# Designing a minibinder for malonate decarboxylase subunit delta

The target is malonate decarboxylase subunit delta from Acidocella.

Target sequence: MEQFQIRIEPARPAPGGRRLASLGVNASGNLELLVERSLPPGEAVFDIATAATGFRDLWEAVISDLCARLPVGGLHFSINDGGARPDVVGLRLMQGAALMEQPA

Starting binder: GRTELLRTYPYYDEDTGETYTIRYYVRIDDDGDEHYFFSIIDENGDVNYFTVLKRYVKLVLANQ

Predicted structure:
């Protein structure tokens, strides 16, 4: 079990008005994600609690690519990870960002 | 440079009921440097790419 935070600044402001979304499940090979629109629009924060130790750079790589491609500024991602593969991590983060683009 | 496909497999997402196609690749540039990445292809054919470190690709391939 490991916990850490990754902060992205600057970040392009996330479109949409949805304040809160949740998806996934904290089970083996999956993750549970809560996304909140709660931060200043120029930054994004990812709080990660993971069953896997020593995988911080996996998260940094996937999150960096996500933020380079998608406007996520203002969003706080809270993650409970059951040991997801890199592809599942990428999928869940994209899904969460997409939900937050919905209108309020 | 050239790109080599390393693995393709379906991923059924129990949370959404969708099946995605996951592909892992290495791109070898003209200097011989390796760049690993994966793609997620949804049921509509939309593709998203992510960079991944070689050591994690090796772990994924070893478990398939």
């Amino acid at each position: 079990m490991e916990q850490f935070q990754i902060r992205i600044e600057p970040a392009r402001p996330a479109p949409g008005g949805r304040r809160l979304a949740s998806l996934g499940v904290n089970a083996s090979g999956n993750l549970e994600l809560l996304v909140e629109r709660s931060l200043p629009p120029g930054e994004a924060v990812f709080d990660i609690a993971t069953a896997a130790t020593g995988f911080r750079d996996l998260w940094e790589a996937v999150i960096s690519d996500l933020c380079a491609r998608l406007p996520v500024g203002g969003l706080h991602f809270s993650i409970n990870d059951g040991g997801a593969r890199p592809d599942v991590v990428g999928l869940r983060l994209m899904q969460g960002a997409a939900l937050m683009e919905q209108p309020a | 440079g050239r790109t080599e496909l390393l693995r393709t497999y379906p991923y059924y997402d129990e949370d959404t009921g969708e099946t995605y196609t996951i592909r892992y690749y290495v791109r070898i540039d003209d200097d011989g440097d390796e760049h690993y990445f994966f793609s997620i292809i949804d049921e509509n054919g939309d593709v998203n790419y992510f960079t991944v470190l070689k050591r994690y690709v090796k772990l994924v391939l070893a478990n398939q």

Every structure and effect described here comes from comparing computed models, and none is measured.

## The binder's fourth strand and Asp15 loop

True or false: the Asn48Ser/Thr51Ser variant is predicted to bind less tightly than the starting binder.

Prediction: False; it binds more tightly. On the fourth strand, Ser48 still rests against target Met94, and Ser51 keeps threonine's backbone and side-chain hydrogen bonds to target Asp65. These unchanged contacts leave the gain unexplained. Both changes enter the template, the best design so far, on which each new variant is built.

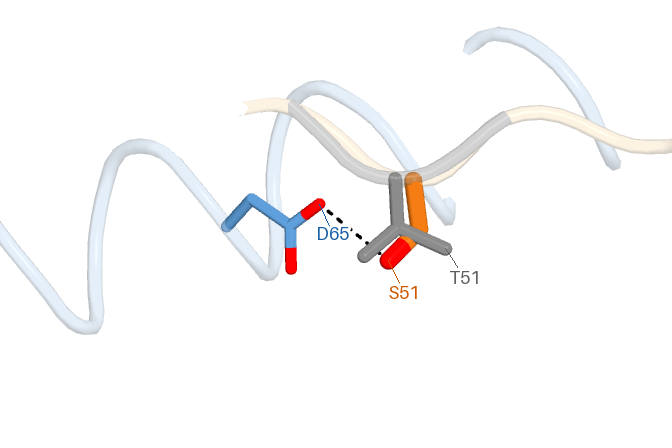
Thr51Ser beside target Asp65, with the old side chain gray, the new one orange and target residues blue. In every panel, a dashed line is a polar contact in that particular model; a bond that most other predictions lack is treated as absent in the text.

What are Asp15Glu and Leu53Ile likely to do to binding?

Prediction: Likely diminish it. The longer Glu15 keeps a hydrogen bond to the backbone of target Gly24 and reaches target Leu23, but loses aspartate's salt bridge to target Arg92. In another loop, Ile53 only grazes target Asp57, which leucine packs against. Either loss could matter, and the template stays.

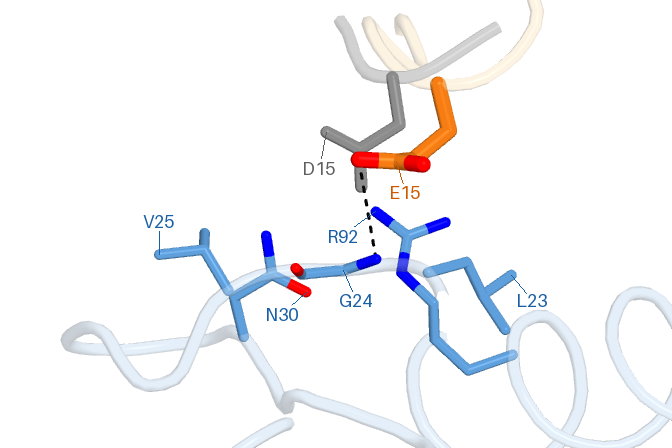
Asp15Glu with target Leu23, Gly24 and Arg92.

Would Asp15Trp with Tyr24Leu leave the binder binding any differently from the template?

Prediction: Yes, much more weakly. Trp15 lies against target Leu23, Gly24 and Gln95 but gives up the Arg92 salt bridge and the Gly24 hydrogen bond. On the second strand, Tyr24 packs against target Asp87 and hydrogen-bonds to its side chain and backbone; leucine, shorter and lacking a hydroxyl, makes no lasting contact. The new packing apparently cannot replace these polar links.

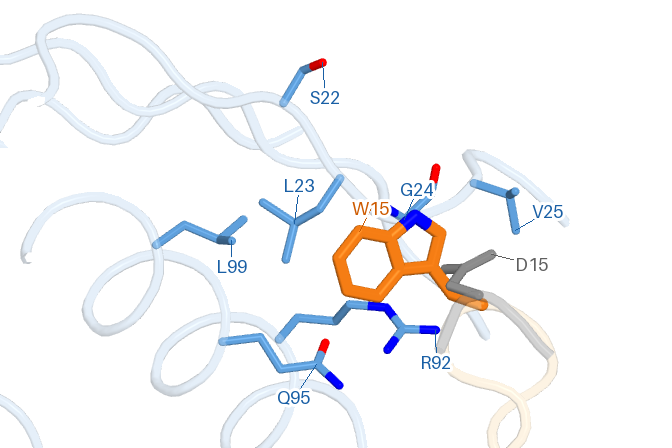
Asp15Trp with target Leu23, Gly24, Arg92 and Gln95.

## The binder's aromatic side chains

True or false: the Tyr9His/Phe50Tyr variant is expected to bind less tightly than the template.

Prediction: True, far less tightly. On the first strand, His9 trades tyrosine's hydrogen bond with target Asp87 for one with target Arg85. Phe50, on the fourth strand, covers a largely nonpolar patch of target Val62, Asp65, Leu66, Gly90 and Met94. Tyr50 loses Asp65 and Met94, and binder Ser48 also leaves Met94. A hydroxyl may be hard to bury here, though His9 could share the blame.

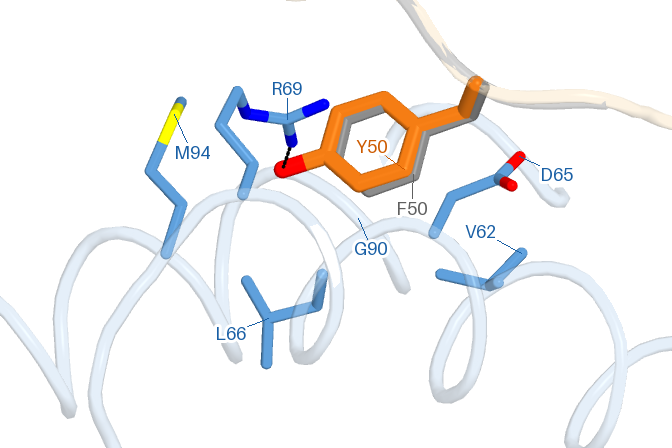
Phe50Tyr among target Val62, Asp65, Leu66, Gly90 and Met94.

How are Asp15Ile and Phe50Met likely to affect binding?

Prediction: Likely diminish it greatly. Ile15 touches target Gly24 and Arg92, but its hydrocarbon side chain can form neither a hydrogen bond nor a salt bridge. Met50 retains target Asp65, Gly90 and Met94 while losing Val62 and Leu66, which suggests that a slender chain fills this patch less well than a ring.

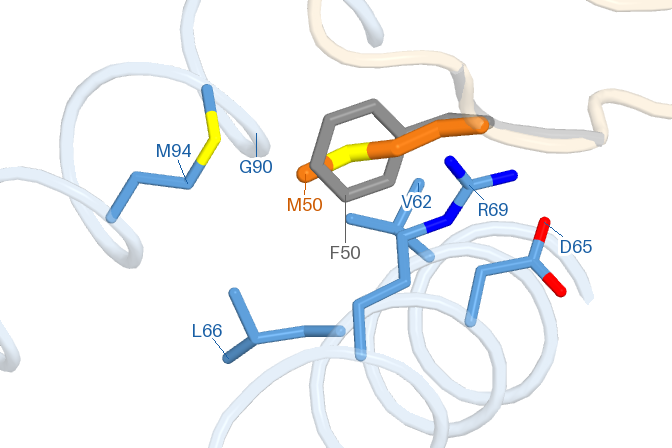
Phe50Met among target Val62, Leu66, Gly90 and Met94.

Would Val52Ile, Tyr56Lys and Leu59Asp together alter binding?

Prediction: Yes, they weaken it sharply. Loop residue Ile52 meets target Pro86 just as valine does. In the binder's helix, Lys56 keeps target Phe55 and Leu58 and gains Pro86, but loses tyrosine's packing and hydrogen bond with Asp57. Asp59 hardly reaches target Phe55, which leucine leans on. Placing charges against this nonpolar surface is a plausible cost.

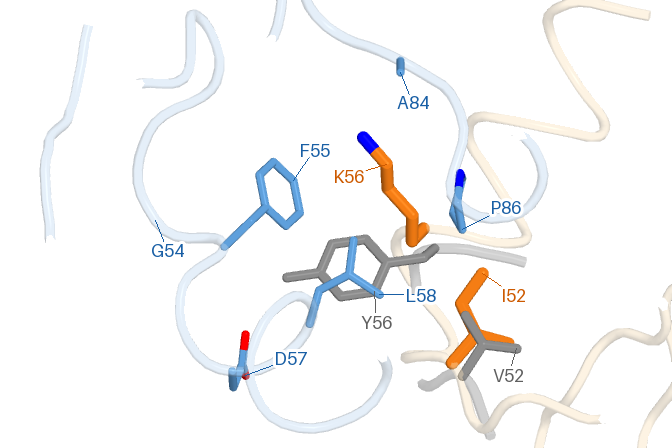
Tyr56Lys and Val52Ile with target Phe55, Asp57, Leu58 and Pro86.

True or false: in the models, the Tyr9Ile/Tyr25Glu variant binds less tightly than the template.

Prediction: False; it binds more tightly. Ile9 drops the hydrogen bond to target Asp87 and only brushes target Arg85, so tyrosine's contacts appear dispensable. Position 25, on the second strand, has no regular target contact as either residue. Binder Phe38 newly reaches target Val62, which may help, but the cause of the gain is unclear. Both changes join the template.

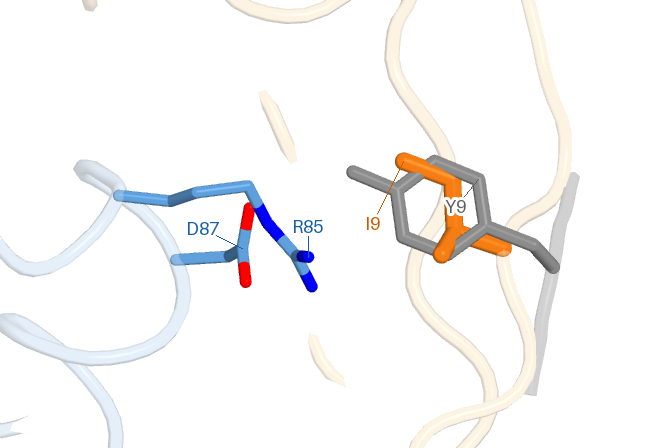
Tyr9Ile near target Arg85 and Asp87.

## Salt bridges and the face of the binder's sheet

What are Asp13Ala and Phe38Met likely to do to binding?

Prediction: Likely diminish it severely, with no reliable bound arrangement emerging. In the template, Asp13 on the first strand pairs with target Arg92 and hydrogen-bonds to Gln95, while Phe38 on the third lies against target Val62, Pro86 and Asp87. Alanine removes the carboxylate and methionine removes the ring; their effects cannot be separated.

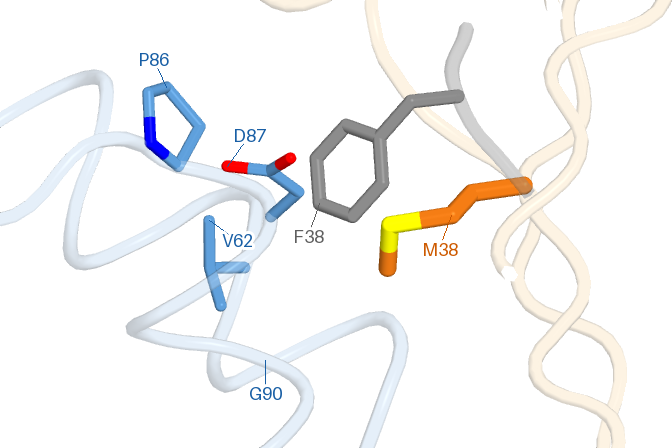
Phe38Met with target Val62, Pro86, Asp87 and Gly90.

Would the Asp31Asn/Arg55Ala variant bind any differently from the template?

Prediction: Yes, far more weakly. Loop position 31 makes no sustained target contact before or after. Ala55, in the helix, loses arginine's salt bridge to target Asp57, and binder Leu53 slips off the same residue. The missing charge pair is the likelier cause, although Arg55Ala is not tested alone.

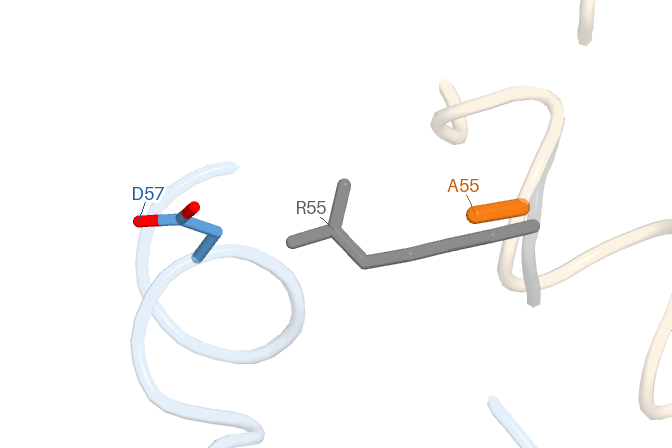
Arg55Ala beside target Asp57.

True or false: the Asp15Glu/Tyr24Glu variant is predicted to bind less tightly than the template.

Prediction: True, much less tightly, and its placement on the target is uncertain. Glu15 lengthens the side chain that pairs with target Arg92. Glu24 replaces the ring and hydroxyl that hold target Asp87 with a negative charge, which would be expected to repel that aspartate.

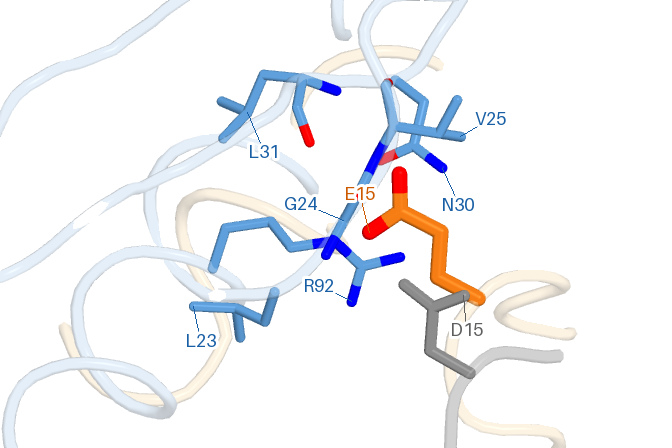
Asp15Glu, laid onto the earlier design's pose, with target Gly24, Val25 and Arg92.

What effect are Phe38Tyr and Phe50Leu likely to have?

Prediction: Likely a large loss of binding, without a dependable model of the complex. The template's two phenylalanines both touch target Val62, with Phe38 extending to Pro86 and Asp87, and Phe50 to Leu66, Arg69 and Met94. Adding a hydroxyl to one and shrinking the other may spoil their fit.

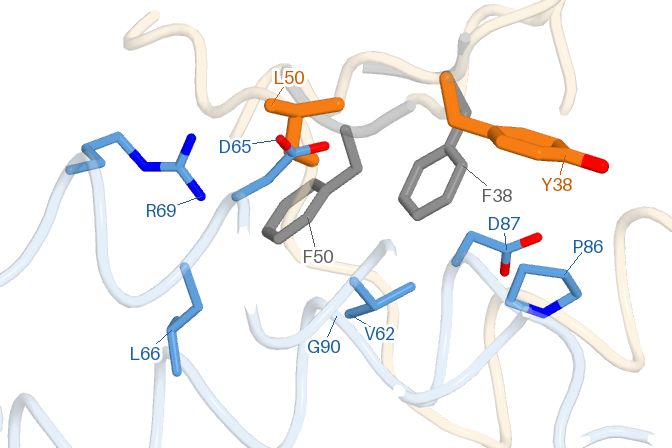
Phe50Leu and Phe38Tyr, laid onto the earlier design's pose, with target Val62, Leu66, Pro86 and Asp87.

Would Asp13Ala with Arg55Met make any difference to binding?

Prediction: Yes, it becomes much weaker. Ala13 loses the salt bridge to target Arg92 and scarcely touches Gln95. Met55 is long like arginine but uncharged, and it loses target Asp57; binder Leu59 also parts from target Phe55. Removing charge pairs at both ends of the interface probably accounts for the drop.

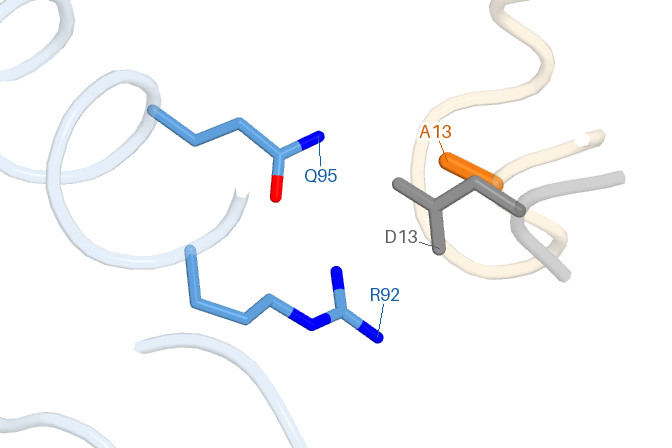
Asp13Ala with target Arg92 and Gln95.

## The binder's helix and the segment leading into it

True or false: the Leu53Lys/Tyr56His variant is expected to bind less tightly than the template.

Prediction: True, by a wide margin, and no trustworthy complex emerges. In the template, both residues meet target Asp57, and Tyr56 also packs against target Phe55 and Leu58. The smaller, more polar histidine may fail to span these partners, but this variant cannot distinguish its effect from that of Lys53.

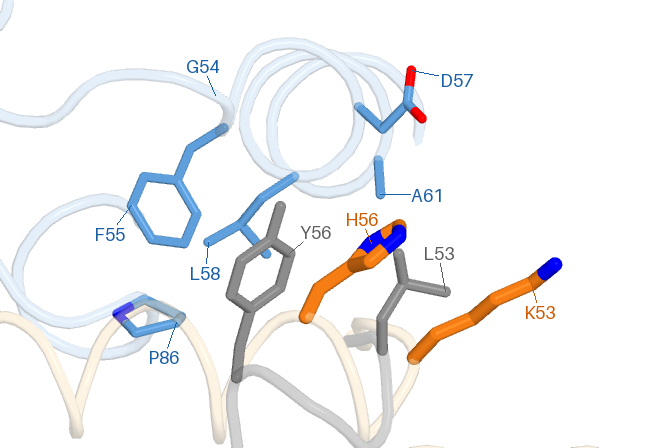
Tyr56His and Leu53Lys with target Phe55, Asp57 and Leu58.

What are Arg55Phe and Val60Phe likely to do to binding?

Prediction: Likely diminish it markedly. In the helix, Phe60 keeps valine's contacts with target Arg85 and Pro86 and adds target Phe55 and Leu58. However, the new ring at binder position 55 forfeits the salt bridge to target Asp57, and binder Leu53 loses that residue too. The extra packing seems not to compensate, and may itself crowd the site.

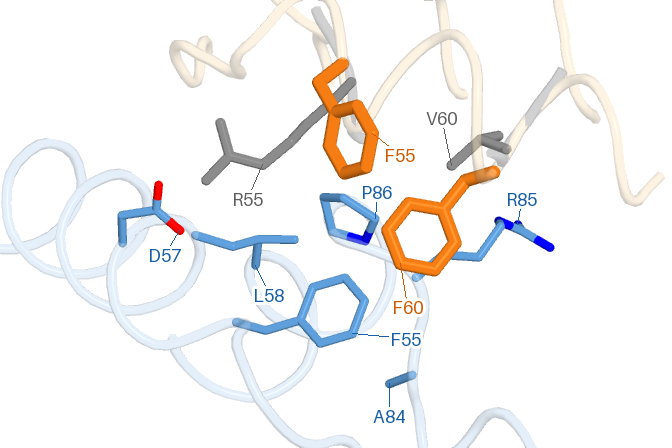
Val60Phe and Arg55Phe with target Phe55, Asp57, Leu58 and Pro86.

Would the Ile40Lys/Phe50Arg variant bind any differently from the template?

Prediction: Yes, far more weakly, with no convincing bound position. Ile40, on the third strand, normally sits against target Gly90, Leu91 and Met94, next to the patch under Phe50. Burying positive charges on this greasy surface, close to target Arg69, is probably costly.

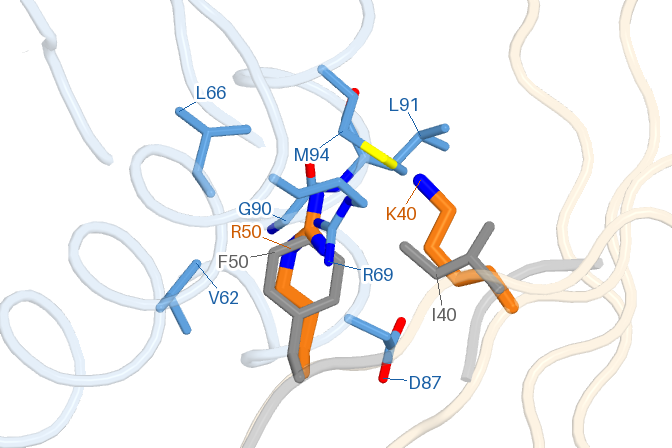
Phe50Arg and Ile40Lys, laid onto the earlier design's pose, with target Leu66, Arg69, Leu91 and Met94.

True or false: in the models, the Val47Thr/Phe50Trp/Arg55Lys variant binds less tightly than the template.

Prediction: False; it binds more tightly. Position 47, on the fourth strand, has no consistent target contact either way. Trp50 meets the same target residues as phenylalanine, and Lys55 preserves the salt bridge to target Asp57. Binder Phe38 loses target Val62, and Ser51 loses its side-chain hydrogen bond to target Asp65. The broader ring may fill the patch better, but no single change can be credited. All three enter the template.

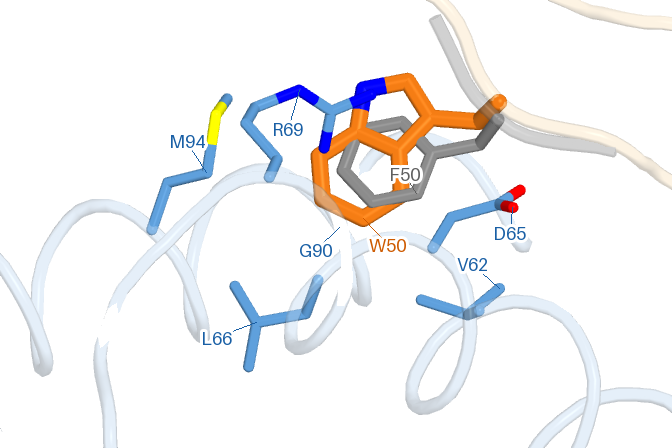
Phe50Trp among target Val62, Asp65, Leu66, Arg69, Gly90 and Met94.

What are Thr21Ile, Asp33Lys and Leu53Lys likely to do to binding?

Prediction: Likely nothing. Strand positions 21 and 33 stay clear of the target, while Lys53 exchanges leucine's packing against target Asp57 for a salt bridge. With binder Lys55 already paired there, another charge may add little. Lysine's apparent tolerance here points toward His56 in the earlier Leu53Lys/Tyr56His loss, though the templates differ. The template is unchanged.

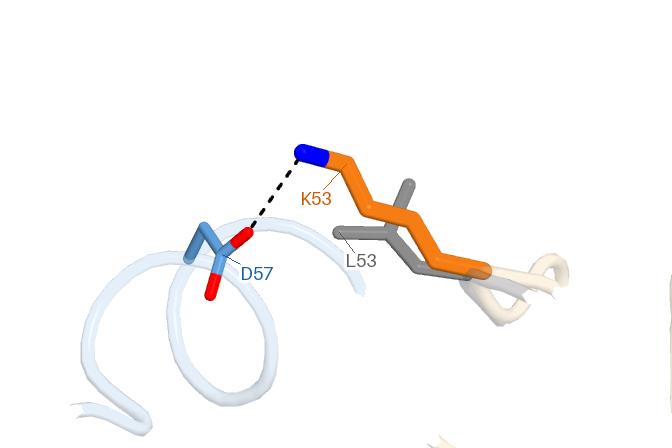
Leu53Lys beside target Asp57.

## What this target wants from a binder

The best design carries Tyr9Ile, Tyr25Glu, Val47Thr, Asn48Ser, Phe50Trp, Thr51Ser and Arg55Lys. It is predicted to bind far more tightly than the starting binder, through a confidently modelled interface.

Final binder: GRTELLRTIPYYDEDTGETYTIRYEVRIDDDGDEHYFFSIIDENGDTSYWSVLKKYVKLVLANQ

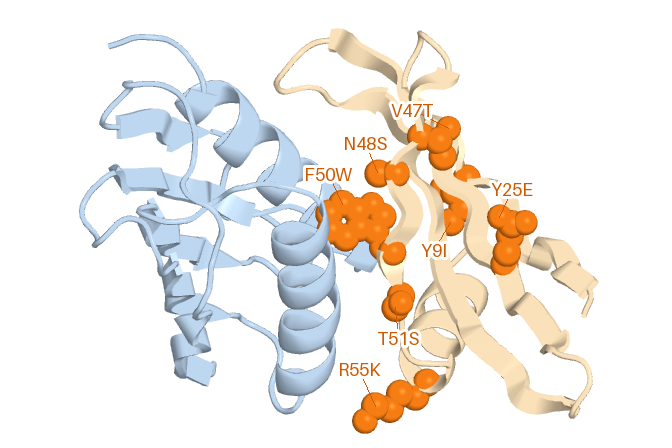
The final complex, with the target pale blue, the binder pale orange and side chains that differ from the start as orange spheres.

Because every variant combines changes, preferences at single positions are inferences. The predictions favor a nonpolar center: tryptophan or phenylalanine at binder position 50 over target Val62, Leu66, Gly90 and Met94, flanked by binder Phe38 and Ile40. Binder Tyr11 and Tyr20 cover target Leu91, and the backbones of binder Tyr49 and Ser51 hydrogen-bond to target Arg69 and Asp65, although the roles of these contacts go untested.

Around that center, they favor short acidic side chains at binder positions 13 and 15 for target Arg92, tyrosine at 24 for target Asp87, and lysine or arginine at 55 for target Asp57. Binder Tyr56 and Leu59 suit the surface around target Phe55, while positions 9 and 53 allow some latitude.

They disfavor charges on the nonpolar patches, a smaller side chain or a hydroxyl at binder position 50, an acid facing target Asp87, and giving up the salt bridges to Arg92 or Asp57 for extra packing.